# Antibody variants against resistin-like beta

The target was resistin-like beta: MGPSSCLLLILIPILQLMTPGSTQCSLDSVMDKKIKDVLGSLEFSSSPITKKLSCISVNSRGRLSSCPAGMTVTGCACGYGCGSWDVQLETTCHCQCSVVDWTTARCCHLA

The starting antibody Fv, numbered sequentially along each chain, was: VH: QVQLQESGPGLVKPSQTLSLTCSFSGFSISTPGYDYGWIRQPSGKGLEWLAYINYEDFTDYNPSLKSRLTISKDTSKNQVSLKITSVTAADTAVYFCARAEHQFFAYWGQGTLVTVSS VL: DIQMTQSTSSLSASVGDRVTITCRASQRIDKYLAWYQQKPGKAVKLLIYYAFLLQSGVPSRFSGSGSGTDYTLTISSLQQEDFATYFCQQNLNFTITFGQGTKLEIK

Here is the predicted structure of the unmutated complex.
Amino acid sequence: MGPSSCLLLILIPILQLMTPGSTQCSLDSVMDKKIKDVLGSLEFSSSPITKKLSCISVNSRGRLSSCPAGMTVTGCACGYGCGSWDVQLETTCHCQCSVVDWTTARCCHLA
Amino acid sequence: QVQLQESGPGLVKPSQTLSLTCSFSGFSISTPGYDYGWIRQPSGKGLEWLAYINYEDFTDYNPSLKSRLTISKDTSKNQVSLKITSVTAADTAVYFCARAEHQFFAYWGQGTLVTVSS
Amino acid sequence: DIQMTQSTSSLSASVGDRVTITCRASQRIDKYLAWYQQKPGKAVKLLIYYAFLLQSGVPSRFSGSGSGTDYTLTISSLQQEDFATYFCQQNLNFTITFGQGTKLEIK
Repeated sequence: MGPSSCLLLILIPILQLMTPGSTQCSLDSVMDKKIKDVLGSLEFSSSPITKKLSCISVNSRGRLSSCPAGMTVTGCACGYGCGSWDVQLETTCHCQCSVVDWTTARCCHLA
Repeated sequence: QVQLQESGPGLVKPSQTLSLTCSFSGFSISTPGYDYGWIRQPSGKGLEWLAYINYEDFTDYNPSLKSRLTISKDTSKNQVSLKITSVTAADTAVYFCARAEHQFFAYWGQGTLVTVSS
Repeated sequence: DIQMTQSTSSLSASVGDRVTITCRASQRIDKYLAWYQQKPGKAVKLLIYYAFLLQSGVPSRFSGSGSGTDYTLTISSLQQEDFATYFCQQNLNFTITFGQGTKLEIK
């Protein structure tokens, strides 16, 4: 690759007035390939954003409320003004007060 | 395989108490996490929920009928029962028992017809 | 009491049709809703619970949707065995009410 290749690049602009085209050494061509690779990479490595967080509330009488299979607890509520609860096995709300008439589990999954 | 079978008197006179029993086979009603209910259907009409009992024995009743209804479990007999007091012709229906989770009835019996007639 | 209204009592369709059955609640029920199938001589079958979850063993042509007060059951390609009566049911606040039913008949 010598100086004559650069001379051809100078002569090519005159020919390009008659035929559309770009030079093979152009920075634009290299940038376009890089952008395409990055965009393809992003599209390939990111899953389609069609899944959304989908939630239901599961109400049960008593101290326990469990999520359906495939869902996990994201929060709990307890009757009788009970503010003391814990989550068991990632799927079950347990209201800890001595008198509780109902328990609600907020259950979510990606759908 | 879980099977539910309703049994009842078939014919009941007005003002009497209607007693219904749901017998389970292939499943123990002492199993945690399962609940039970009664639903009825008058001929050619829709479904009407009557009563619900959870595995911890909390009960809930159809508010319009609550004063006449009692649901209970007998774990030694593996049975769920319903009593309806002071029956009238309006209580003529097919009566279903069902097993539920969180008030969704996944397993139903075949139903038993009860006619209230003098 | 929360009233459940199925405005269409009877619906005619042909095998292969897409069928939609609607149910409206008298107040918001926030997906506390189920769909049931009833055929003469057969046990009532739960199809959909929590408005959109498919019960185990139910064919995937059944689906549920909706929120707030308005809910639908869809059968994407009607089969001969799908001619039945369909009921919606709400269970908000530990009380239960059913819609009046929609009978799906062969055209």

Every structure and change in binding you will meet here was computed, not measured.

## Design 1

The predicted affinity for heavy-chain N54E was compromised. Asn54 had hydrogen-bonded to the backbone of target Arg61, whereas glutamate lay against that arginine and formed a salt bridge. Meanwhile, heavy-chain Phe58 lost target Gly62, and light-chain Phe94 lost target Ser60 and Trp102. The new charge pair apparently could not repay those losses.

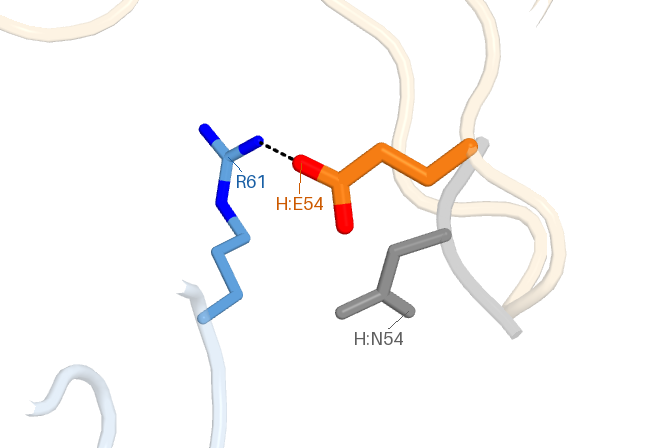
Heavy-chain N54E beside target Arg61, with the old side chain gray, the new one orange and the target blue. In every panel, a dashed line is a polar contact in that particular model; the description keeps to bonds found in a majority of the models.

## Design 2

Now, when it came to heavy-chain Y55F, predicted binding stayed about where it was. Tyr55 had only grazed target Leu64, and phenylalanine made no lasting contact, so the hydroxyl seemed to matter little here. The parent sequence kept its tyrosine.

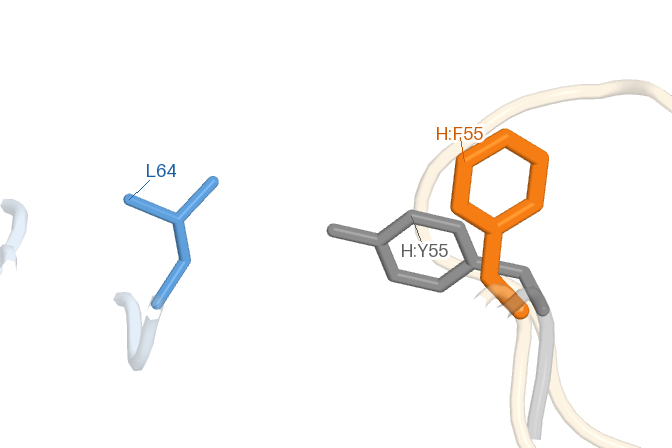
Heavy-chain Y55F with target Leu64.

## Design 3

Light-chain Y32Q was expected to improve binding, and this variant became the parent sequence. Glutamine kept the hydrogen bond to the backbone of target Ser57, but gave up tyrosine's packing against Ser57 and Asn59 and its bond to Asn59. Light-chain Phe52 picked up target Met71, though the contacts alone did not explain the gain.

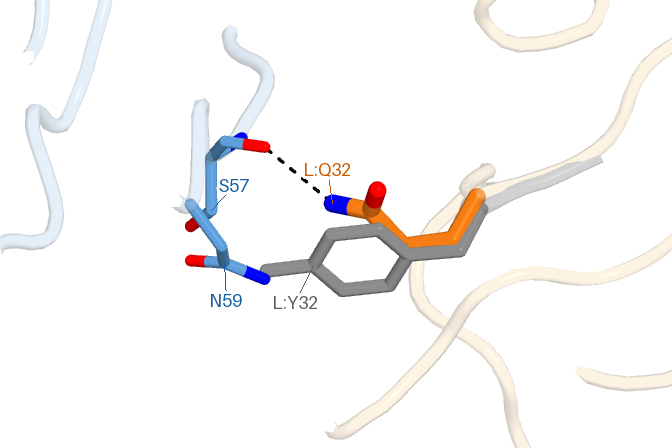
Light-chain Y32Q with target Ser57 and Asn59.

## Design 4

Heavy-chain F58L + H102V with light-chain F94W probably impaired binding, according to the prediction. Leu58 kept target Arg61 and Asp101 but lost Gly62. Val102 gave up histidine's contact with target Val58 and its hydrogen bond to Ser60, while Trp94 retained all of phenylalanine's partners. The lost contacts lay on the heavy chain, but no mutation could be blamed individually.

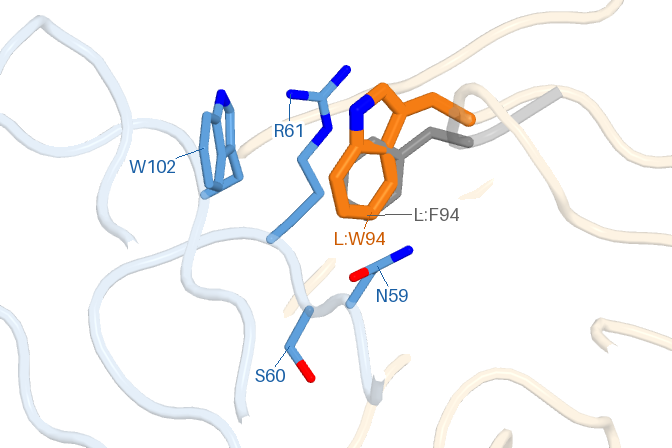
Light-chain F94W with target Asn59, Ser60, Arg61 and Trp102.

## Design 5

The model said heavy-chain D60S + light-chain F94Y weakened the interface. Serine removed Asp60's salt bridge to target Arg61, and Tyr94 lost target Trp102. Heavy-chain His102 also moved its hydrogen bond from target Ser60 to the Ser66 backbone. Either the missing charge or the more polar ring could have been responsible.

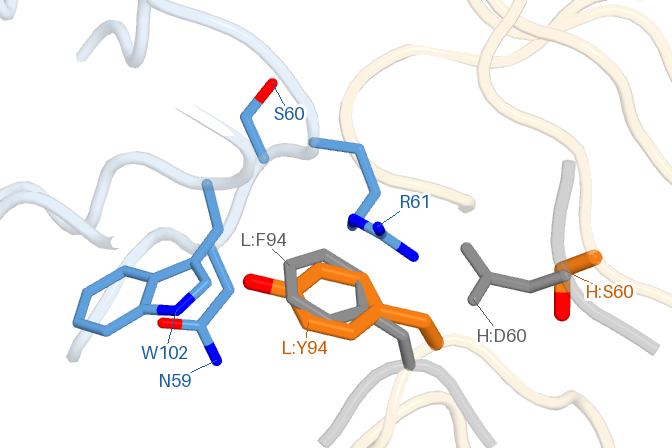
Light-chain F94Y + heavy-chain D60S with target Asn59, Ser60, Arg61 and Trp102.

## Design 6

In the heavy-chain G33L variant, predicted recognition of the target was essentially unchanged. Glycine had made no stable contact, and leucine merely brushed target Leu64, presumably burying too little surface to matter. The parent sequence stayed as it was.

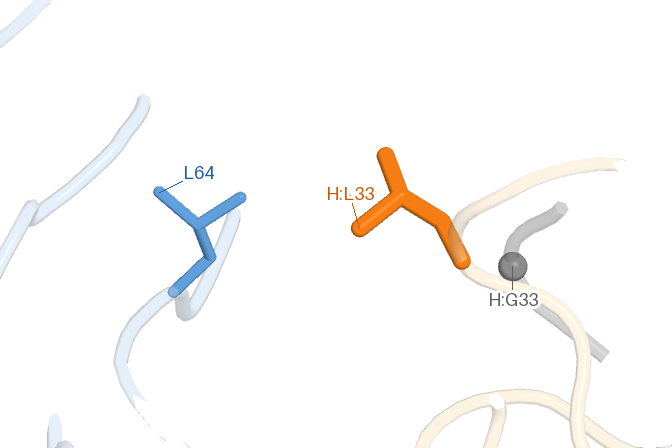
Heavy-chain G33L with target Leu64.

## Design 7

The computed affinity for heavy-chain D60S with light-chain Q32R + F94I was severely compromised. The replaced residues had supplied the salt bridge to target Arg61, the backbone bond to Ser57 and the aromatic packing around Trp102. The variant could not be placed reliably on the target, so its new contacts remained unknown.

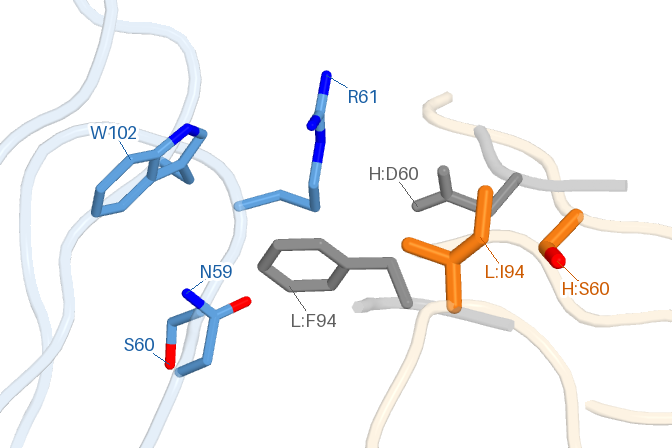
Light-chain F94I + heavy-chain D60S with target Asn59, Ser60, Arg61 and Trp102.

## Design 8

Now, with light-chain F94L alone, predicted binding got far worse. Phenylalanine had rested against target Asn59, Ser60, Arg61 and Trp102, but leucine reached only Asn59 and Arg61. A new contact between light-chain Phe52 and target His109 did not compensate. Notice that leucine is hydrophobic too, which suggested that this patch needed the broad, flat ring.

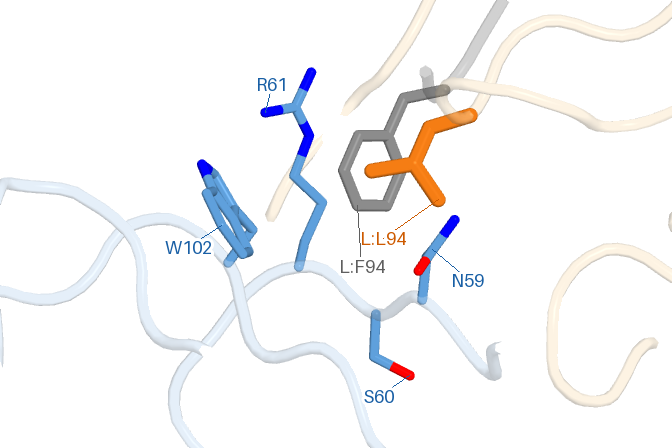
Light-chain F94L with target Asn59, Ser60, Arg61 and Trp102.

## Design 9

Heavy-chain D35T + H102N was expected to improve binding, and both mutations entered the parent sequence. Position 35 had no persistent target contact before or after. Asn102 only skimmed target Ser66, whereas histidine had touched Val58 and hydrogen-bonded to Ser60. These contacts did not account for the improvement, and the two mutations' shares could not be separated.

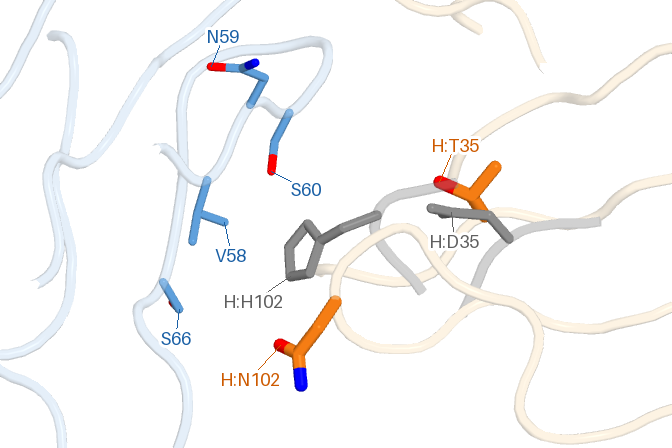
Heavy-chain H102N + D35T with target Val58, Asn59, Ser60 and Ser66.

## Design 10

Light-chain Q32Y + Y49V + Y50A probably impaired binding, as modelled. Tyr32 kept the backbone bond to target Ser57, and Val49 still met Pro68. But Tyr50 had covered target Ile56, Val58 and Pro68, and alanine scarcely reached Ile56, which light-chain Phe52 also lost. Uncovering this hydrophobic patch was a plausible cost, as was reversing the earlier mutation at position 32.

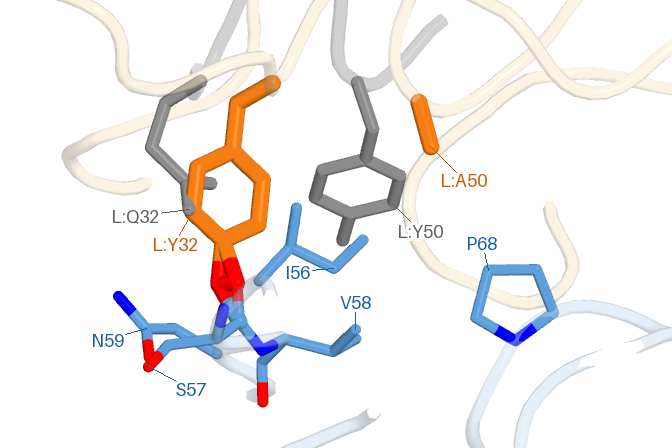
Light-chain Q32Y + Y50A with target Ile56, Ser57, Val58, Asn59 and Pro68.

## Design 11

The model said heavy-chain F58H with light-chain Y50L + F94R weakened the interface. His58 traded target Gly62 and Asp101 for a backbone hydrogen bond to Val100, and Leu50 lost target Val58. Arg94 formed a salt bridge with target Asp101, but kept only Arg61 among phenylalanine's partners. That put two positive charges close together, which may have added to the cost of the lost packing.

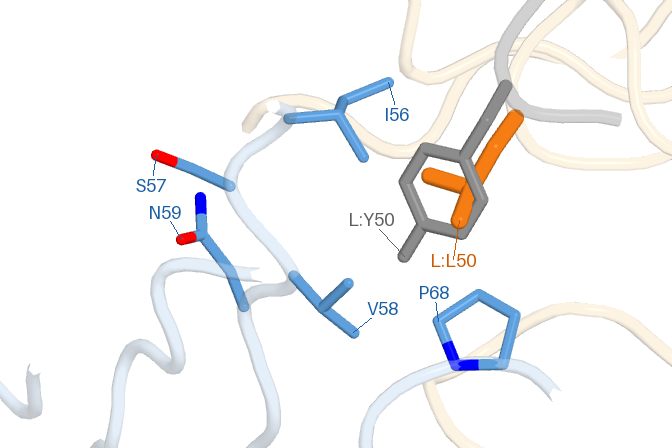
Light-chain Y50L with target Ile56, Ser57, Val58, Asn59 and Pro68.

## Design 12

In the heavy-chain F58I + light-chain T95I variant, predicted recognition was about the same, and neither mutation was kept. Ile58 held target Arg61 but let go of Gly62 and Asp101, while position 95 stayed out of regular contact. Heavy-chain Glu56 now met target Gly62, and heavy-chain Tyr55 engaged Leu64, perhaps making up the difference.

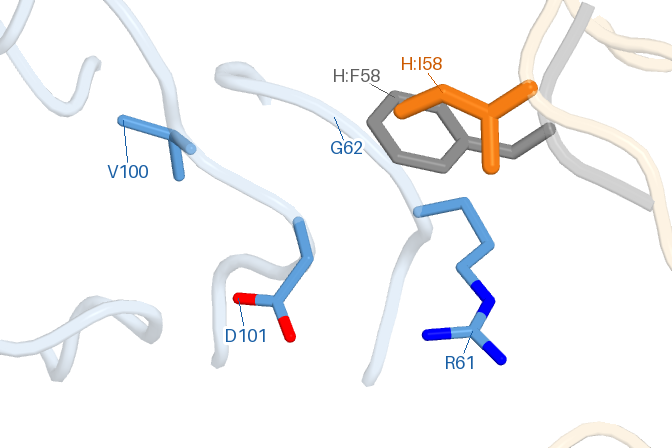
Heavy-chain F58I with target Arg61, Gly62, Val100 and Asp101.

## Design 13

The predicted affinity for heavy-chain N102H + light-chain F94K was compromised. His102 did more than asparagine had, touching target Ser66 and Pro68 and bonding to the Ser66 backbone. Lys94 hydrogen-bonded to target Asn59 and lay against Arg61, but lost Ser60 and Trp102. Once again the missing ring was a suspect, though not an isolated one.

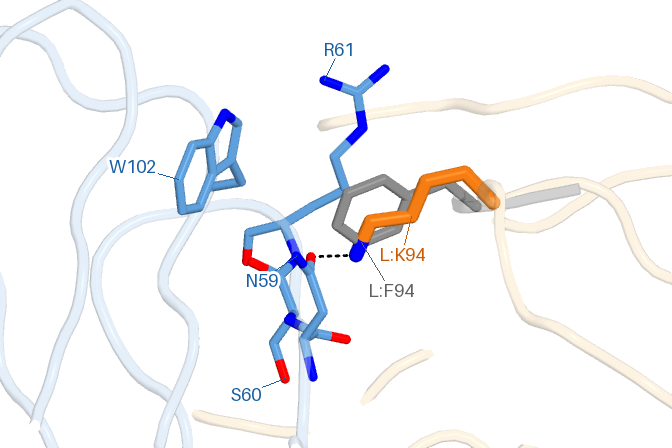
Light-chain F94K with target Asn59, Ser60, Arg61 and Trp102.

## Design 14

Now, when it came to heavy-chain G33L + Y52E + E101D, predicted binding got better, and all three joined the parent sequence. Unlike glycine, Leu33 settled against target Leu64, Ser65 and Ser66. Elsewhere on the heavy chain, Gln103 gained a hydrogen bond to target Ser60, and Glu56 reached target Gly62.

Positions 52 and 101 made no sustained target contact before or after. Recall, though, that G33L alone had been neutral in an earlier parent sequence. Its companions, or the mutations adopted since, may have helped position the loops.

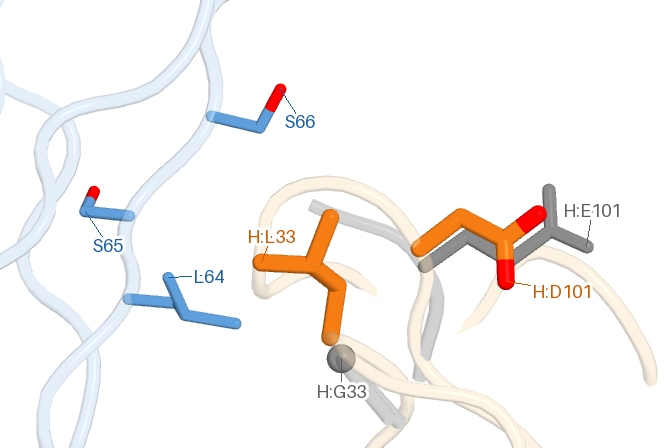
Heavy-chain G33L + E101D with target Leu64, Ser65 and Ser66.

## Design 15

Heavy-chain L33I + N54E + E56W was expected to weaken binding greatly. Ile33, branched closer to the backbone than leucine, retained only a glancing contact with target Ser66. Glu54 touched target Arg61 without asparagine's backbone bond. Trp56 lay against target Gly62 and Arg63, but forfeited glutamate's salt bridge and backbone bond to Arg63. All three losses may have contributed.

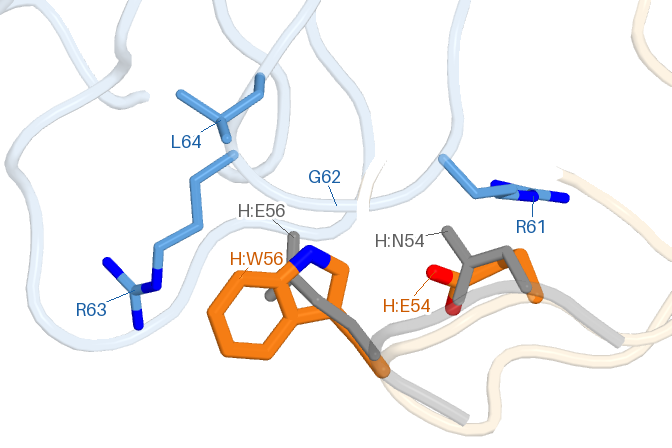
Heavy-chain E56W + N54E with target Arg61, Gly62, Arg63 and Leu64.

## Design 16

Heavy-chain N54L probably impaired binding, by the model's account. Leucine rested against target Arg61, but its side chain could not hydrogen-bond to the backbone, and heavy-chain Glu56 lost target Gly62. Charged and hydrophobic replacements had now both fallen short, suggesting that asparagine's short amide suited this spot.

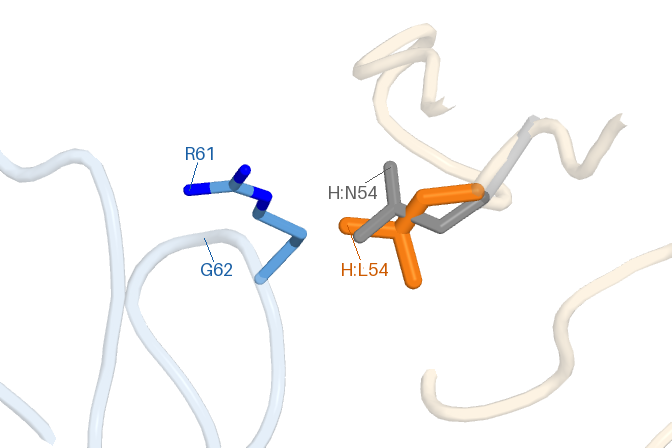
Heavy-chain N54L with target Arg61 and Gly62.

## Design 17

The model said heavy-chain E56D with light-chain Y49W + F94S sharply weakened the interface. The antibody sat differently, with Asp56 hydrogen-bonding to target His94 in place of glutamate's hold on Gly62 and Arg63. Trp49 still met target Pro68, but Ser94 kept only a faint touch on Arg61. Shortening the acid and removing the ring may together have unseated the antibody.

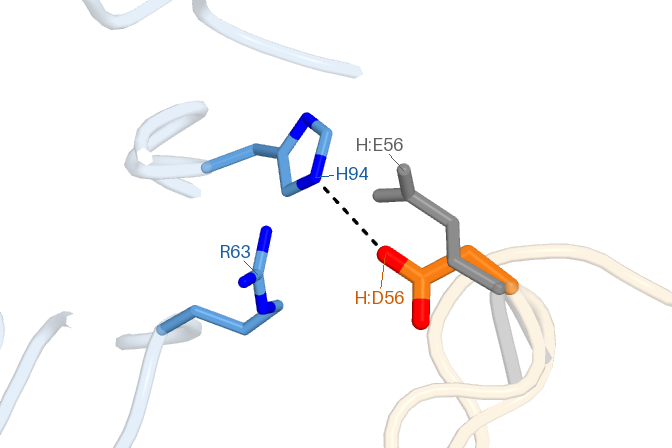
Heavy-chain E56D with target Arg63 and His94, the old binder laid onto the new pose.

## What this target wants from a binder

The best overall was design 14, predicted to bind far better than the start. It carried heavy-chain G33L + D35T + Y52E + E101D + H102N and light-chain Y32Q.

Its sequence was: VH: QVQLQESGPGLVKPSQTLSLTCSFSGFSISTPLYTYGWIRQPSGKGLEWLAEINYEDFTDYNPSLKSRLTISKDTSKNQVSLKITSVTAADTAVYFCARADNQFFAYWGQGTLVTVSS VL: DIQMTQSTSSLSASVGDRVTITCRASQRIDKQLAWYQQKPGKAVKLLIYYAFLLQSGVPSRFSGSGSGTDYTLTISSLQQEDFATYFCQQNLNFTITFGQGTKLEIK

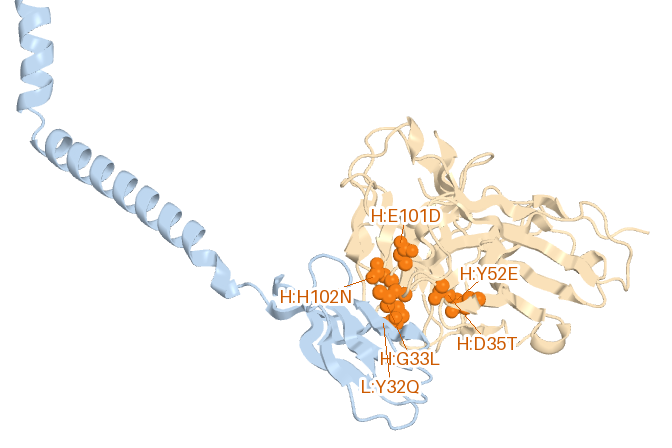
The final complex, with the target pale blue, the binder pale orange and side chains that differ from the start as orange spheres.

So, what did the predictions favor? Around target Arg61, they favored a phenylalanine ring at light-chain 94, reaching across to Trp102, and a backbone-bonding asparagine at heavy-chain 54. Heavy-chain Asp60 and Glu56 paired with target Arg61 and Arg63 respectively, although the support for those acids came only from combined mutations.

On either side, the predictions favored glutamine at light-chain 32 for the target's Ser57 backbone, tyrosine at light-chain 50 over Ile56, Val58 and Pro68, and, in the final setting, leucine at heavy-chain 33 against Leu64 through Ser66. Heavy-chain 55 and 58 appeared more forgiving.

Above all, the predictions argued against replacing light-chain Phe94, since every design that did so fell behind. They also discouraged trading the backbone hydrogen bond of heavy-chain Asn54 for either a salt bridge or hydrophobic bulk.